The target is an MTH1187 family thiamine-binding protein from Eubacteriaceae bacterium.

Target sequence: MAIVDMVLSGSKNAEVKKTHQEIVKENLETSGFKYIQTPMSVVVEGELDDIMAMVKKIQEEIADAGYGRVFSILRIDDRRDKKGTMEQKLNSVRSKTEKM

Starting minibinder sequence: GRLVVTVEGARIVVDVISPDDVTVTIERDGEELELRGTERQLRRNLSSMLRFNGVNSPEVDQIILDYLEEAARAAANQ

Predicted structure:
């Protein structure tokens, strides 16, 4: 279980097809992650591998939108200090609303 | 308030409307990185924004950080 604070942006020299803010918002809305979105960054909670897969997708979409360089900052709190708790593992699975 | 710094081939504009409404814009070689947020958010990420745009002088970091703190304090106090 990880908490990731991320800034996902890019630099541009012309108008873009979609802003990085819109790209991030749309990905979060369909992700199923618990998140808090702020003006500059988003804080996401979930399994680290799943979060990083979404980050990669967002970075690719920012580039495809016309940003010439993609700017990303990630601060990762990978919570592994509660080893062996069944409740923490069950809660992690239940945080997704869809049956897998 | 507003601060403009031109250094190392980049133009940096810091616009502080309030502690909760700050914009930092860095332009270099015709490309622009613009991020908006709180004063704390911009302070926390400033070094990365500067390095991304080739601004590597720690003195520039400190000038902007000092401005952010002072301008945000002034804007909060009116």
């Amino acid at each position: 279980m990880a908490i990731v604070d991320m800034v996902l942006s890019g630099s541009k020299n012309a108008e873009v097809k979609k802003t990085h803010q819109e790209i991030v918002k749309e990905n979060l809305e369909t992700s199923g992650f618990k998140y808090i979105q702020t003006p500059m960054s988003v804080v996401v909670e979930g399994e680290l591998d799943d979060i990083m897969a979404m980050v990669k997708k967002i970075q690719e979409e920012i580039a495809d939108a016309g940003y010439g360089r993609v700017f990303s900052i990630l601060r990762i709190d990978d919570r592994r200090d509660k080893k062996g708790t069944m409740e923490q593992k069950l809660n992690s699975v239940r945080s997704k609303t869809e049956k897998m | 308030g507003r601060l403009v710094v031109t250094v190392e081939g980049a133009r940096i504009v810091v616009d502080v409307i309030s502690p909760d409404d700050v914009t930092v814009t860095i332009e270099r070689d015709g490309e622009e990185l613009e991020l908006r947020g709180t004063e704390r958010q911009l302070r926390r990420n400033l070094s990365s924004m500067l390095r991304f745009n080739g601004v590597n002088s720690p003195e520039v970091d400190q000038i902007i950080l000092d401005y952010l703190e002072e301008a945000a304090r002034a804007a909060a106090n009116q």

All structures and effects on binding described here are computer predictions, not measurements.

Round 1 introduces R44L and M49I, and predicted affinity falls sharply. In the starting design, the binder's first helix uses Arg44 to form a salt bridge with target Asp5 and to pack and hydrogen bond with target Arg75, despite their like charges. On the same helix, Met49 rests against target Phe71. The variant has no reliable pose. Leucine cannot form the salt bridge, and β-branched isoleucine may fit poorly, so either could be responsible. The starting design remains the baseline.

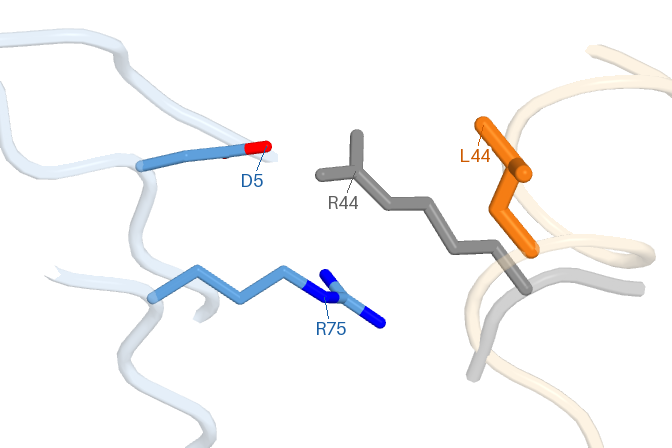
R44L beside target Asp5 and Arg75, with the old side chain in gray, the new one in orange and target residues in blue. Throughout, dashed lines are the polar contacts of just the one model drawn; the discussion ignores those that don't recur across predictions.

Round 2 pairs N45W with M49L, which is expected to reduce affinity greatly. Binder Asn45 lies against target Met40 and Ile73 and hydrogen bonds to target Arg75. Tryptophan may be too bulky there, while leucine reshapes the side chain that meets target Phe71. No convincing complex emerges to distinguish these explanations, and neither mutation is kept.

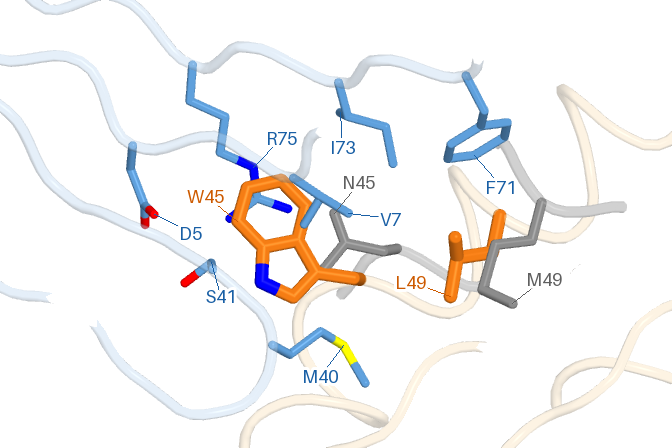
N45W and M49L among target Met40, Phe71, Ile73 and Arg75.

With E32K and L35I in round 3, predicted affinity falls. Both sit on the binder's fourth strand, where Glu32 pairs backbone to backbone with target Lys12 and Leu35 packs against target Val7, Met40 and Phe71. The variant docks differently, and neither new residue holds a steady contact. A charge reversal near a lysine or altered hydrophobic packing could have displaced the strand. The baseline stands.

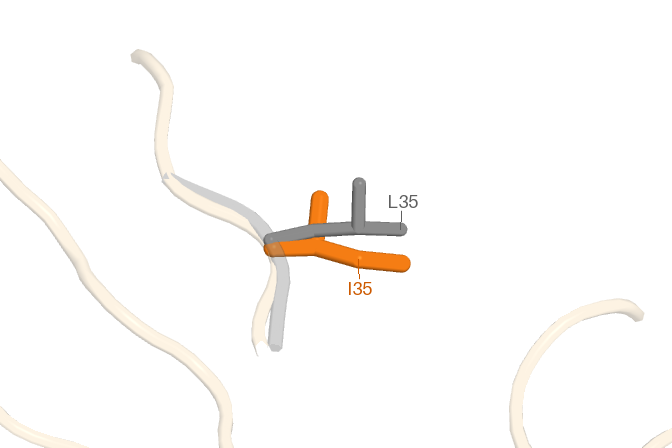
L35I, with the old binder laid onto the new pose and no target residue near enough to draw.

Round 4 tests R36E and D61L, leaving predicted affinity essentially unchanged. Binder Arg36, on the fourth strand, only grazes target Pro39 and Met40, whereas the glutamate forms a backbone-to-backbone hydrogen bond with Met40. Position 61, on the binder's second helix, makes no lasting contact with either side chain. An extra modelled hydrogen bond does not guarantee a gain, and the pair is set aside.

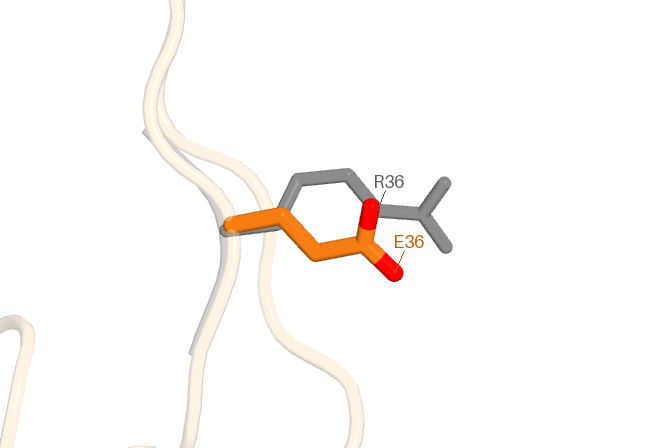
R36E, with no target residue close enough to be shown.

In round 5, M49F and F52Y bring a steep drop in predicted affinity. Binder Phe52, on the first helix, packs against target Arg69, Val70 and Phe71 and makes a backbone hydrogen bond to Arg69. Tyrosine adds a polar hydroxyl here, while phenylalanine at 49 replaces a flexible chain with a rigid ring. Crowding around target Phe71 is plausible, but the pose is too uncertain to show it. Both are discarded.

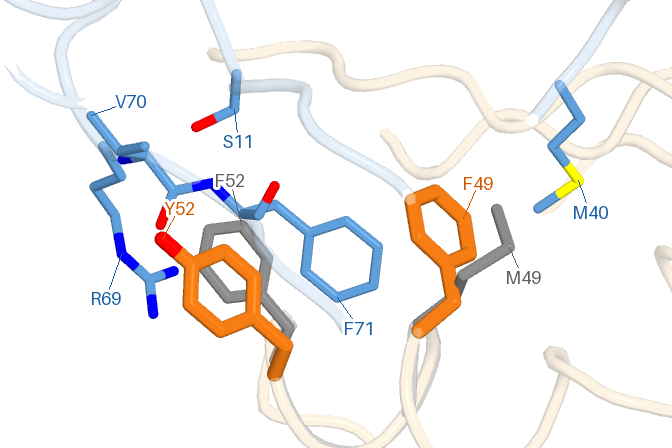
F52Y and M49F laid onto the earlier design's pose, near target Arg69, Val70 and Phe71.

Round 6 combines L33A, E34D, L42V and M49Y, and is expected to reduce affinity severely. On the binder's strand, Leu33 packs against target Gly10 and Phe71, and Glu34 brushes target Ser9 and His20. On its helix, Leu42 meets target Met40. All three become shorter as position 49 gains a ring, and no dependable pose remains. Lost hydrophobic packing may contribute, though no single mutation can be blamed. The baseline is retained.

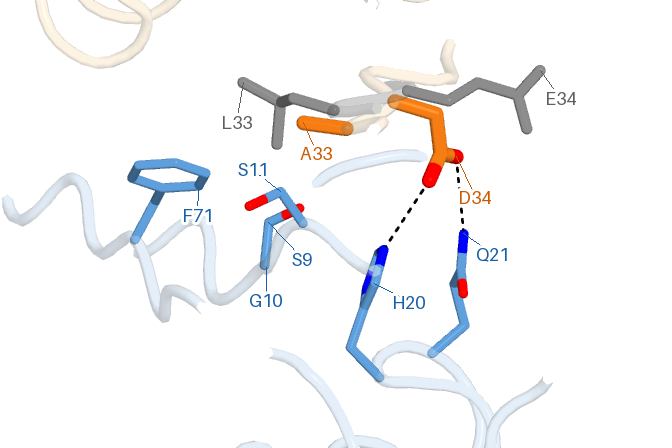
L33A and E34D near target Ser9, Gly10, His20 and Phe71.

R36V and G37W follow in round 7, and predicted affinity falls a long way. Binder Arg36 and Gly37 only skim target Pro39 and Met40, yet the variant cannot be placed with confidence. Glycine fits tight spaces and adopts backbone angles that other residues resist, so tryptophan could disturb this end of the strand. Neither mutation is carried forward.

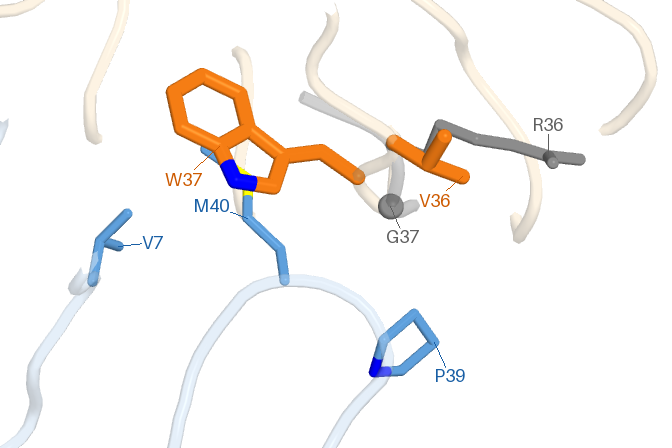
G37W and R36V laid onto the earlier design's pose, beside target Val7, Pro39 and Met40.

Round 8 makes S48A and I63R, which together are expected to enhance affinity. Binder Ser48, on the first helix, packs against target Phe71 and Ile73, and alanine keeps those contacts. Removing a hydroxyl from a hydrophobic patch may help, as may alanine's preference for helices. Position 63, on the binder's second helix, has no steady target contact before or after, though an indirect contribution is possible. This variant becomes the baseline.

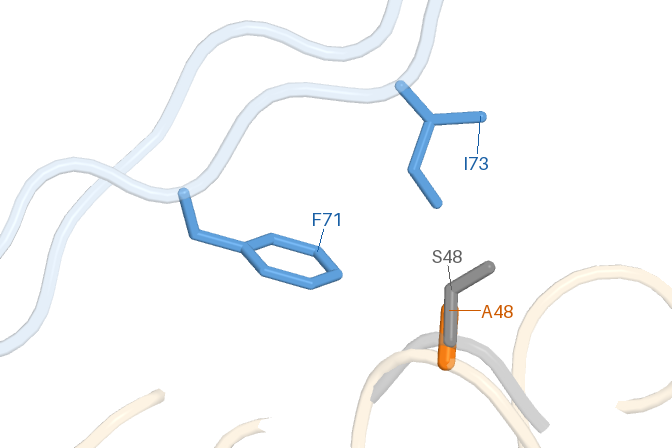
S48A with target Phe71 and Ile73.

Predicted affinity falls in round 9 with R36V and F52M. Binder Val36 gains a backbone pairing with target Met40. Met52 keeps the backbone hydrogen bond to target Arg69 and the contact with Phe71, but no longer packs against Arg69 or Val70. Binder Asn53 gains a hydrogen bond to target Arg69, while binder Leu35 and Ala48 lose their packing on Phe71, and binder Arg44 its packing on Arg75. The ring at 52 may help seat the wider interface. The round 8 design stays.

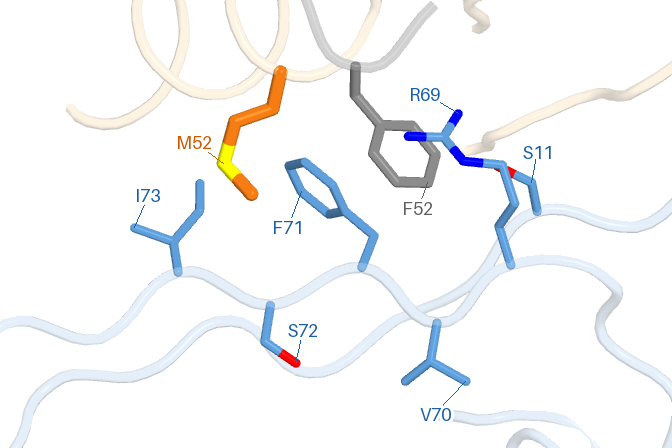
F52M near target Arg69, Val70 and Phe71.

Round 10 introduces L42M and N53M on the first helix, and predicted affinity rises. Binder Met42 packs against target Met40, as leucine did, and its flexibility may allow a better fit. Binder Asn53 had no steady contact, whereas Met53 lightly touches target Ser11. Binder Glu31 also gains a hydrogen bond to target Asn13. These modest differences do not reveal which mutation matters, and both join the baseline.

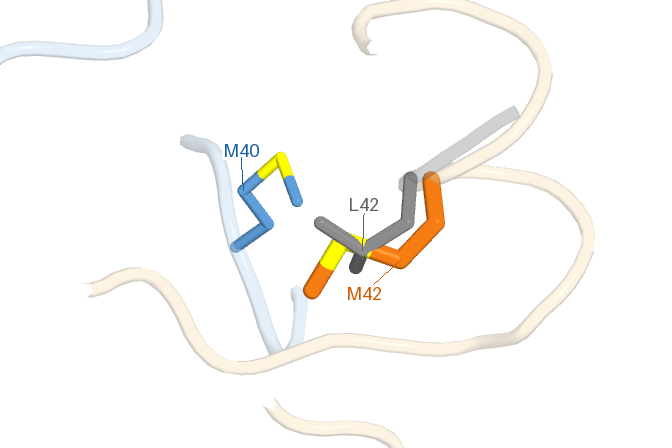
L42M beside target Met40.

In round 11, L33S, L35I, G37Y and T38V are expected to reduce affinity drastically. Binder Leu33 and Leu35 both pack against target Phe71, with Leu35 also reaching Val7 and Met40. Binder Gly37 and the loop residue Thr38 graze target Pro39. The variant lacks a credible pose, perhaps because it weakens the strand's hydrophobic face while again putting a ring in place of glycine. All four are dropped.

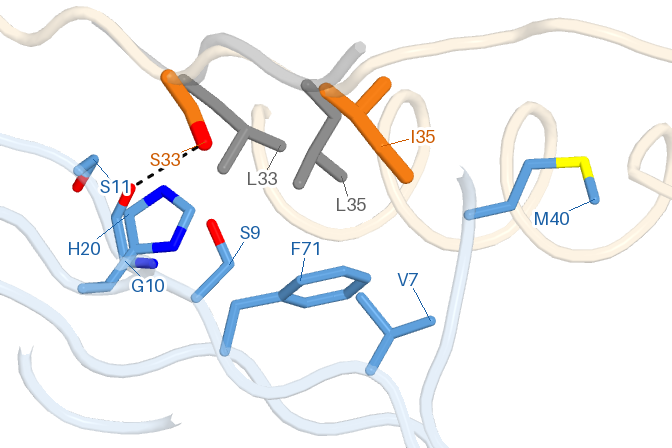
L35I and L33S among target Val7, Ser9, Gly10, Met40 and Phe71.

Round 12 tries L33I with E34D, and predicted affinity falls. Binder Ile33 keeps leucine's contact with target Phe71 and adds Gly10 and Ser11. The shorter Asp34 still brushes target His20 but no longer Ser9. The contacts do not readily explain the loss, although aspartate generally suits strands less well than glutamate. The baseline is unchanged.

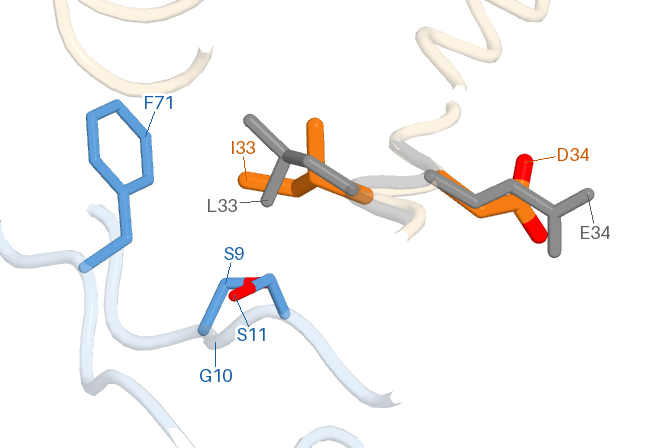
L33I and E34D near target Ser9, Gly10, Ser11 and Phe71.

For E31I and G37K in round 13, the predicted loss of affinity is large. Binder Glu31, on the fourth strand, hydrogen bonds to target Ser11 and Asn13, which an isoleucine side chain cannot do. Lysine puts a long, charged chain where binder Gly37 skims target Pro39 and Met40. Either could explain why no trustworthy pose is found, and neither is adopted.

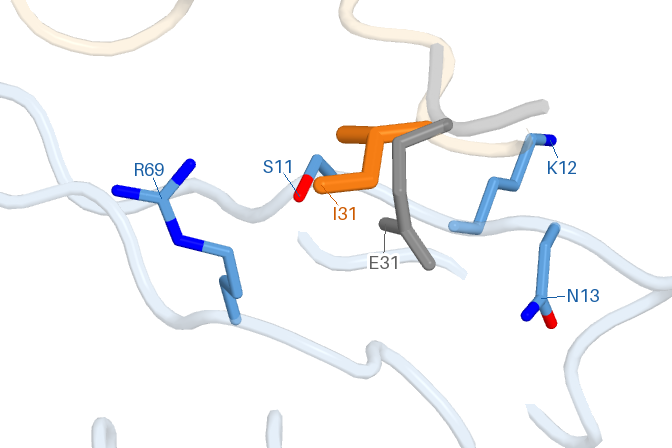
E31I laid onto the earlier design's pose, near target Ser11, Lys12 and Asn13.

Round 14 makes E31A and E32Y, and predicted affinity plunges. The hydrogen bonds from these binder positions to target Ser11, Lys12 and Asn13 disappear as the binder takes a different pose. Ala31 now grazes target Ser72, and Tyr32 pairs its backbone with target Ser72 and Leu74. The glutamates may help determine where the strand docks, since backbone pairing alone can be satisfied elsewhere. The baseline keeps both.

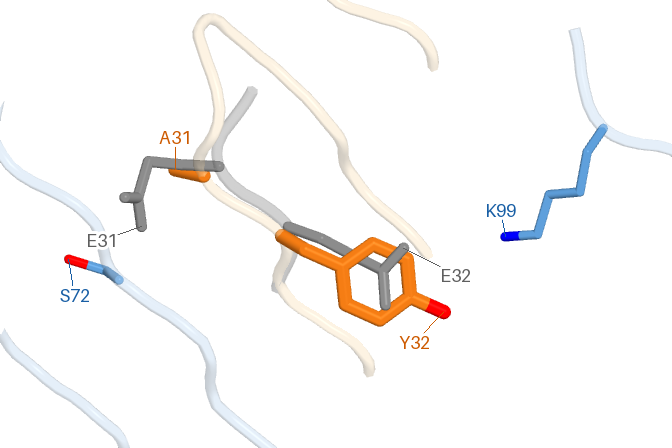
E32Y and E31A with target Ser72 and Lys99, the old binder laid onto the new pose.

Q41M and M42V, in round 15, are expected to reduce affinity. Binder Gln41, on the first helix, hydrogen bonds to target Thr38 and joins binder Met42 in packing against target Met40. Met41 loses the hydrogen bond and only brushes target Met40 and Ser41, while the shorter Val42 hardly reaches Met40. A looser hold on this target loop is the likely cost. The round 10 design remains the baseline.

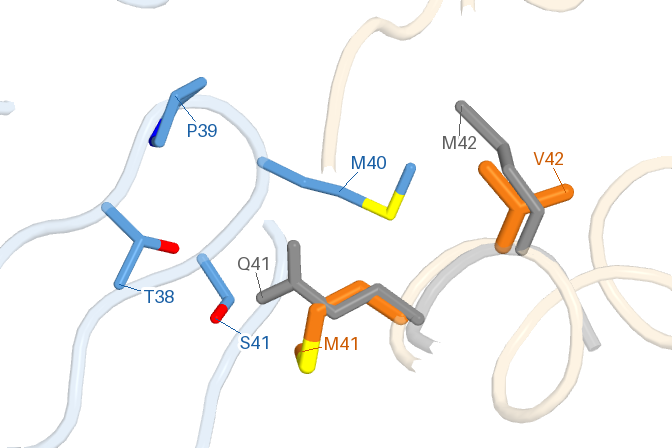
Q41M and M42V beside target Thr38, Pro39, Met40 and Ser41.

Round 16 combines V13T, R36P, L65K and E69R, and predicted affinity rises. Binder position 13, on the second strand, and positions 65 and 69, on the second helix, have no steady target contact before or after. Pro36 keeps arginine's light touch on target Pro39 and Met40 and also grazes Gln21. Binder Leu35 gains packing against target Ser9, while binder Arg44 loses its backbone hydrogen bond to Arg75 and binder Ala48 its contact with Ile73. Proline may stiffen the strand usefully, but the contacts leave the cause open. All four enter the baseline.

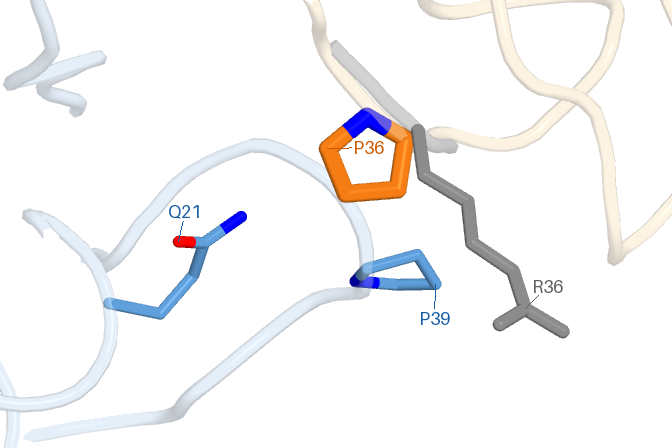
R36P near target Gln21 and Pro39.

With Q41M, M42Q, R44S and F52A in round 17, predicted affinity falls steeply. These mutations remove binder Gln41's hydrogen bonding to target Thr38 and Met40, make Met40's packing partner at 42 polar, and take away the salt bridge to target Asp5. They also delete the ring that meets target Ser11, Arg69, Val70 and Phe71. No reliable pose survives, probably because so much of the helix's binding face changes at once. None is kept.

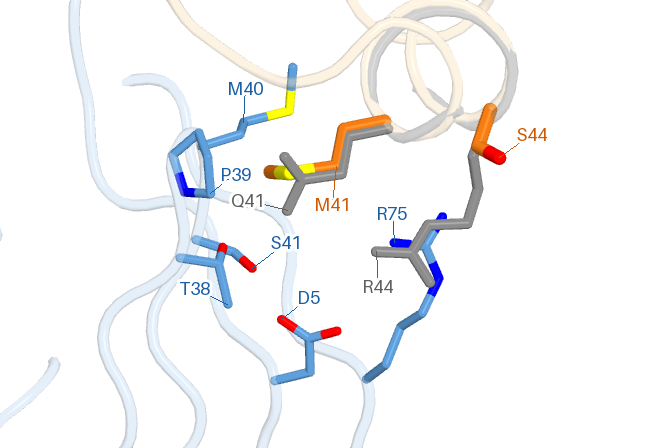
Q41M and R44S laid onto the earlier design's pose, near target Asp5, Thr38, Met40 and Arg75.

Round 18 tests E31P and A48Y, which are expected to reduce affinity. Binder Pro31 packs against target Asn13 but gives up glutamate's hydrogen bond to Ser11. Tyr48 keeps the contact with target Phe71 and adds Ile73, while binder Leu35 loses its packing on Ser9. The missing hydrogen bond may matter, or the large ring may shift the binder slightly. The baseline holds.

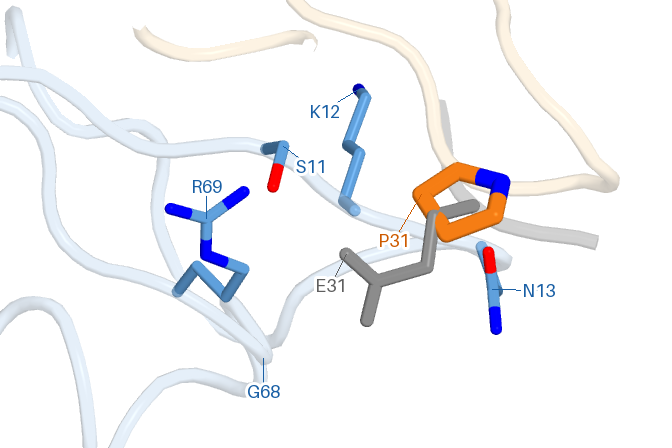
E31P near target Ser11, Lys12 and Asn13.

In round 19, P36N and N45Y lower predicted affinity. Binder Asn36 still skims target Pro39 and Met40 but not Gln21. Tyr45 retains the packing on target Met40 and Ile73 and extends it to Val7 and Arg75, but loses asparagine's hydrogen bond to Arg75. Binder Leu35 trades target Ser9 for Met40. Broader packing may not repay the lost bond, though removing proline could also contribute. Neither mutation is retained.

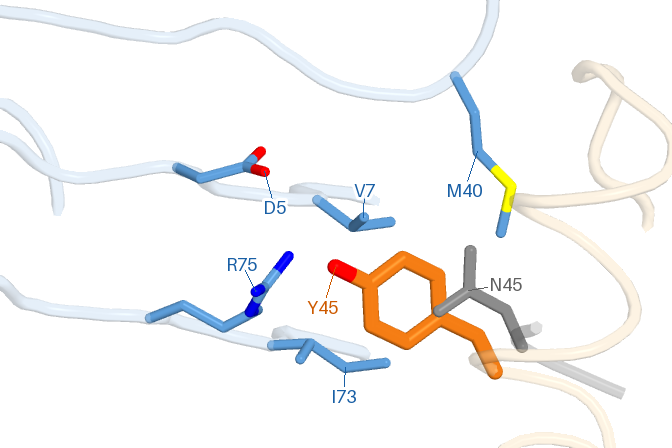
N45Y among target Val7, Met40, Ile73 and Arg75.

The best design is the one from round 16, carrying V13T, R36P, L42M, S48A, N53M, I63R, L65K and E69R. Its interface is modelled with confidence, and its predicted affinity is far above that of the starting design.

Final sequence: GRLVVTVEGARITVDVISPDDVTVTIERDGEELELPGTERQMRRNLSAMLRFMGVNSPEVDQRIKDYLREAARAAANQ

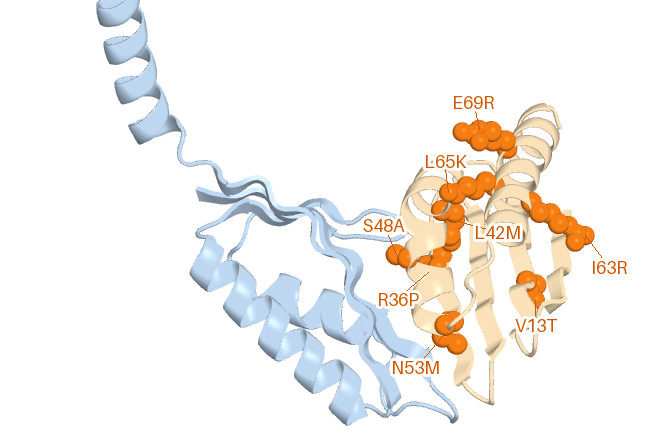
The whole final complex, with the target in pale blue, the binder in pale orange and side chains that differ from the start as orange spheres.

For this target, the predictions favor a strand and a helix that together cover the hydrophobic surface around target Phe71, Val7, Met40 and Ile73. Binder Leu33, Leu35, Ala48, Met49 and Phe52 converge on Phe71, and binder Met42 rests on Met40. The preferred side chains are leucines at 33 and 35, a small nonpolar residue at 48, flexible methionines at 42 and 49, and phenylalanine at 52.

Around that core, the predictions favor polar residues with specific partners. Binder Glu31 hydrogen bonds to target Ser11, and binder Glu32 pairs through its backbone with target Lys12. Binder Gln41 bonds to target Thr38 and the Met40 backbone, binder Arg44 forms a salt bridge with target Asp5, and binder Asn45 bonds to target Arg75. Binder position 36 appears more tolerant, with proline in the best design.

The predictions argue against replacing binder Gly37 with a large residue, exchanging Met49 for a branched or aromatic one, placing rings at 45 or 48, shortening 42, or removing the hydrogen-bonding groups at 31, 41 and 44. Because these changes all came in combinations, the lessons for individual positions remain inferences. Added contacts alone are a poor guide, since the predicted gains come from variants that largely preserve the original interface.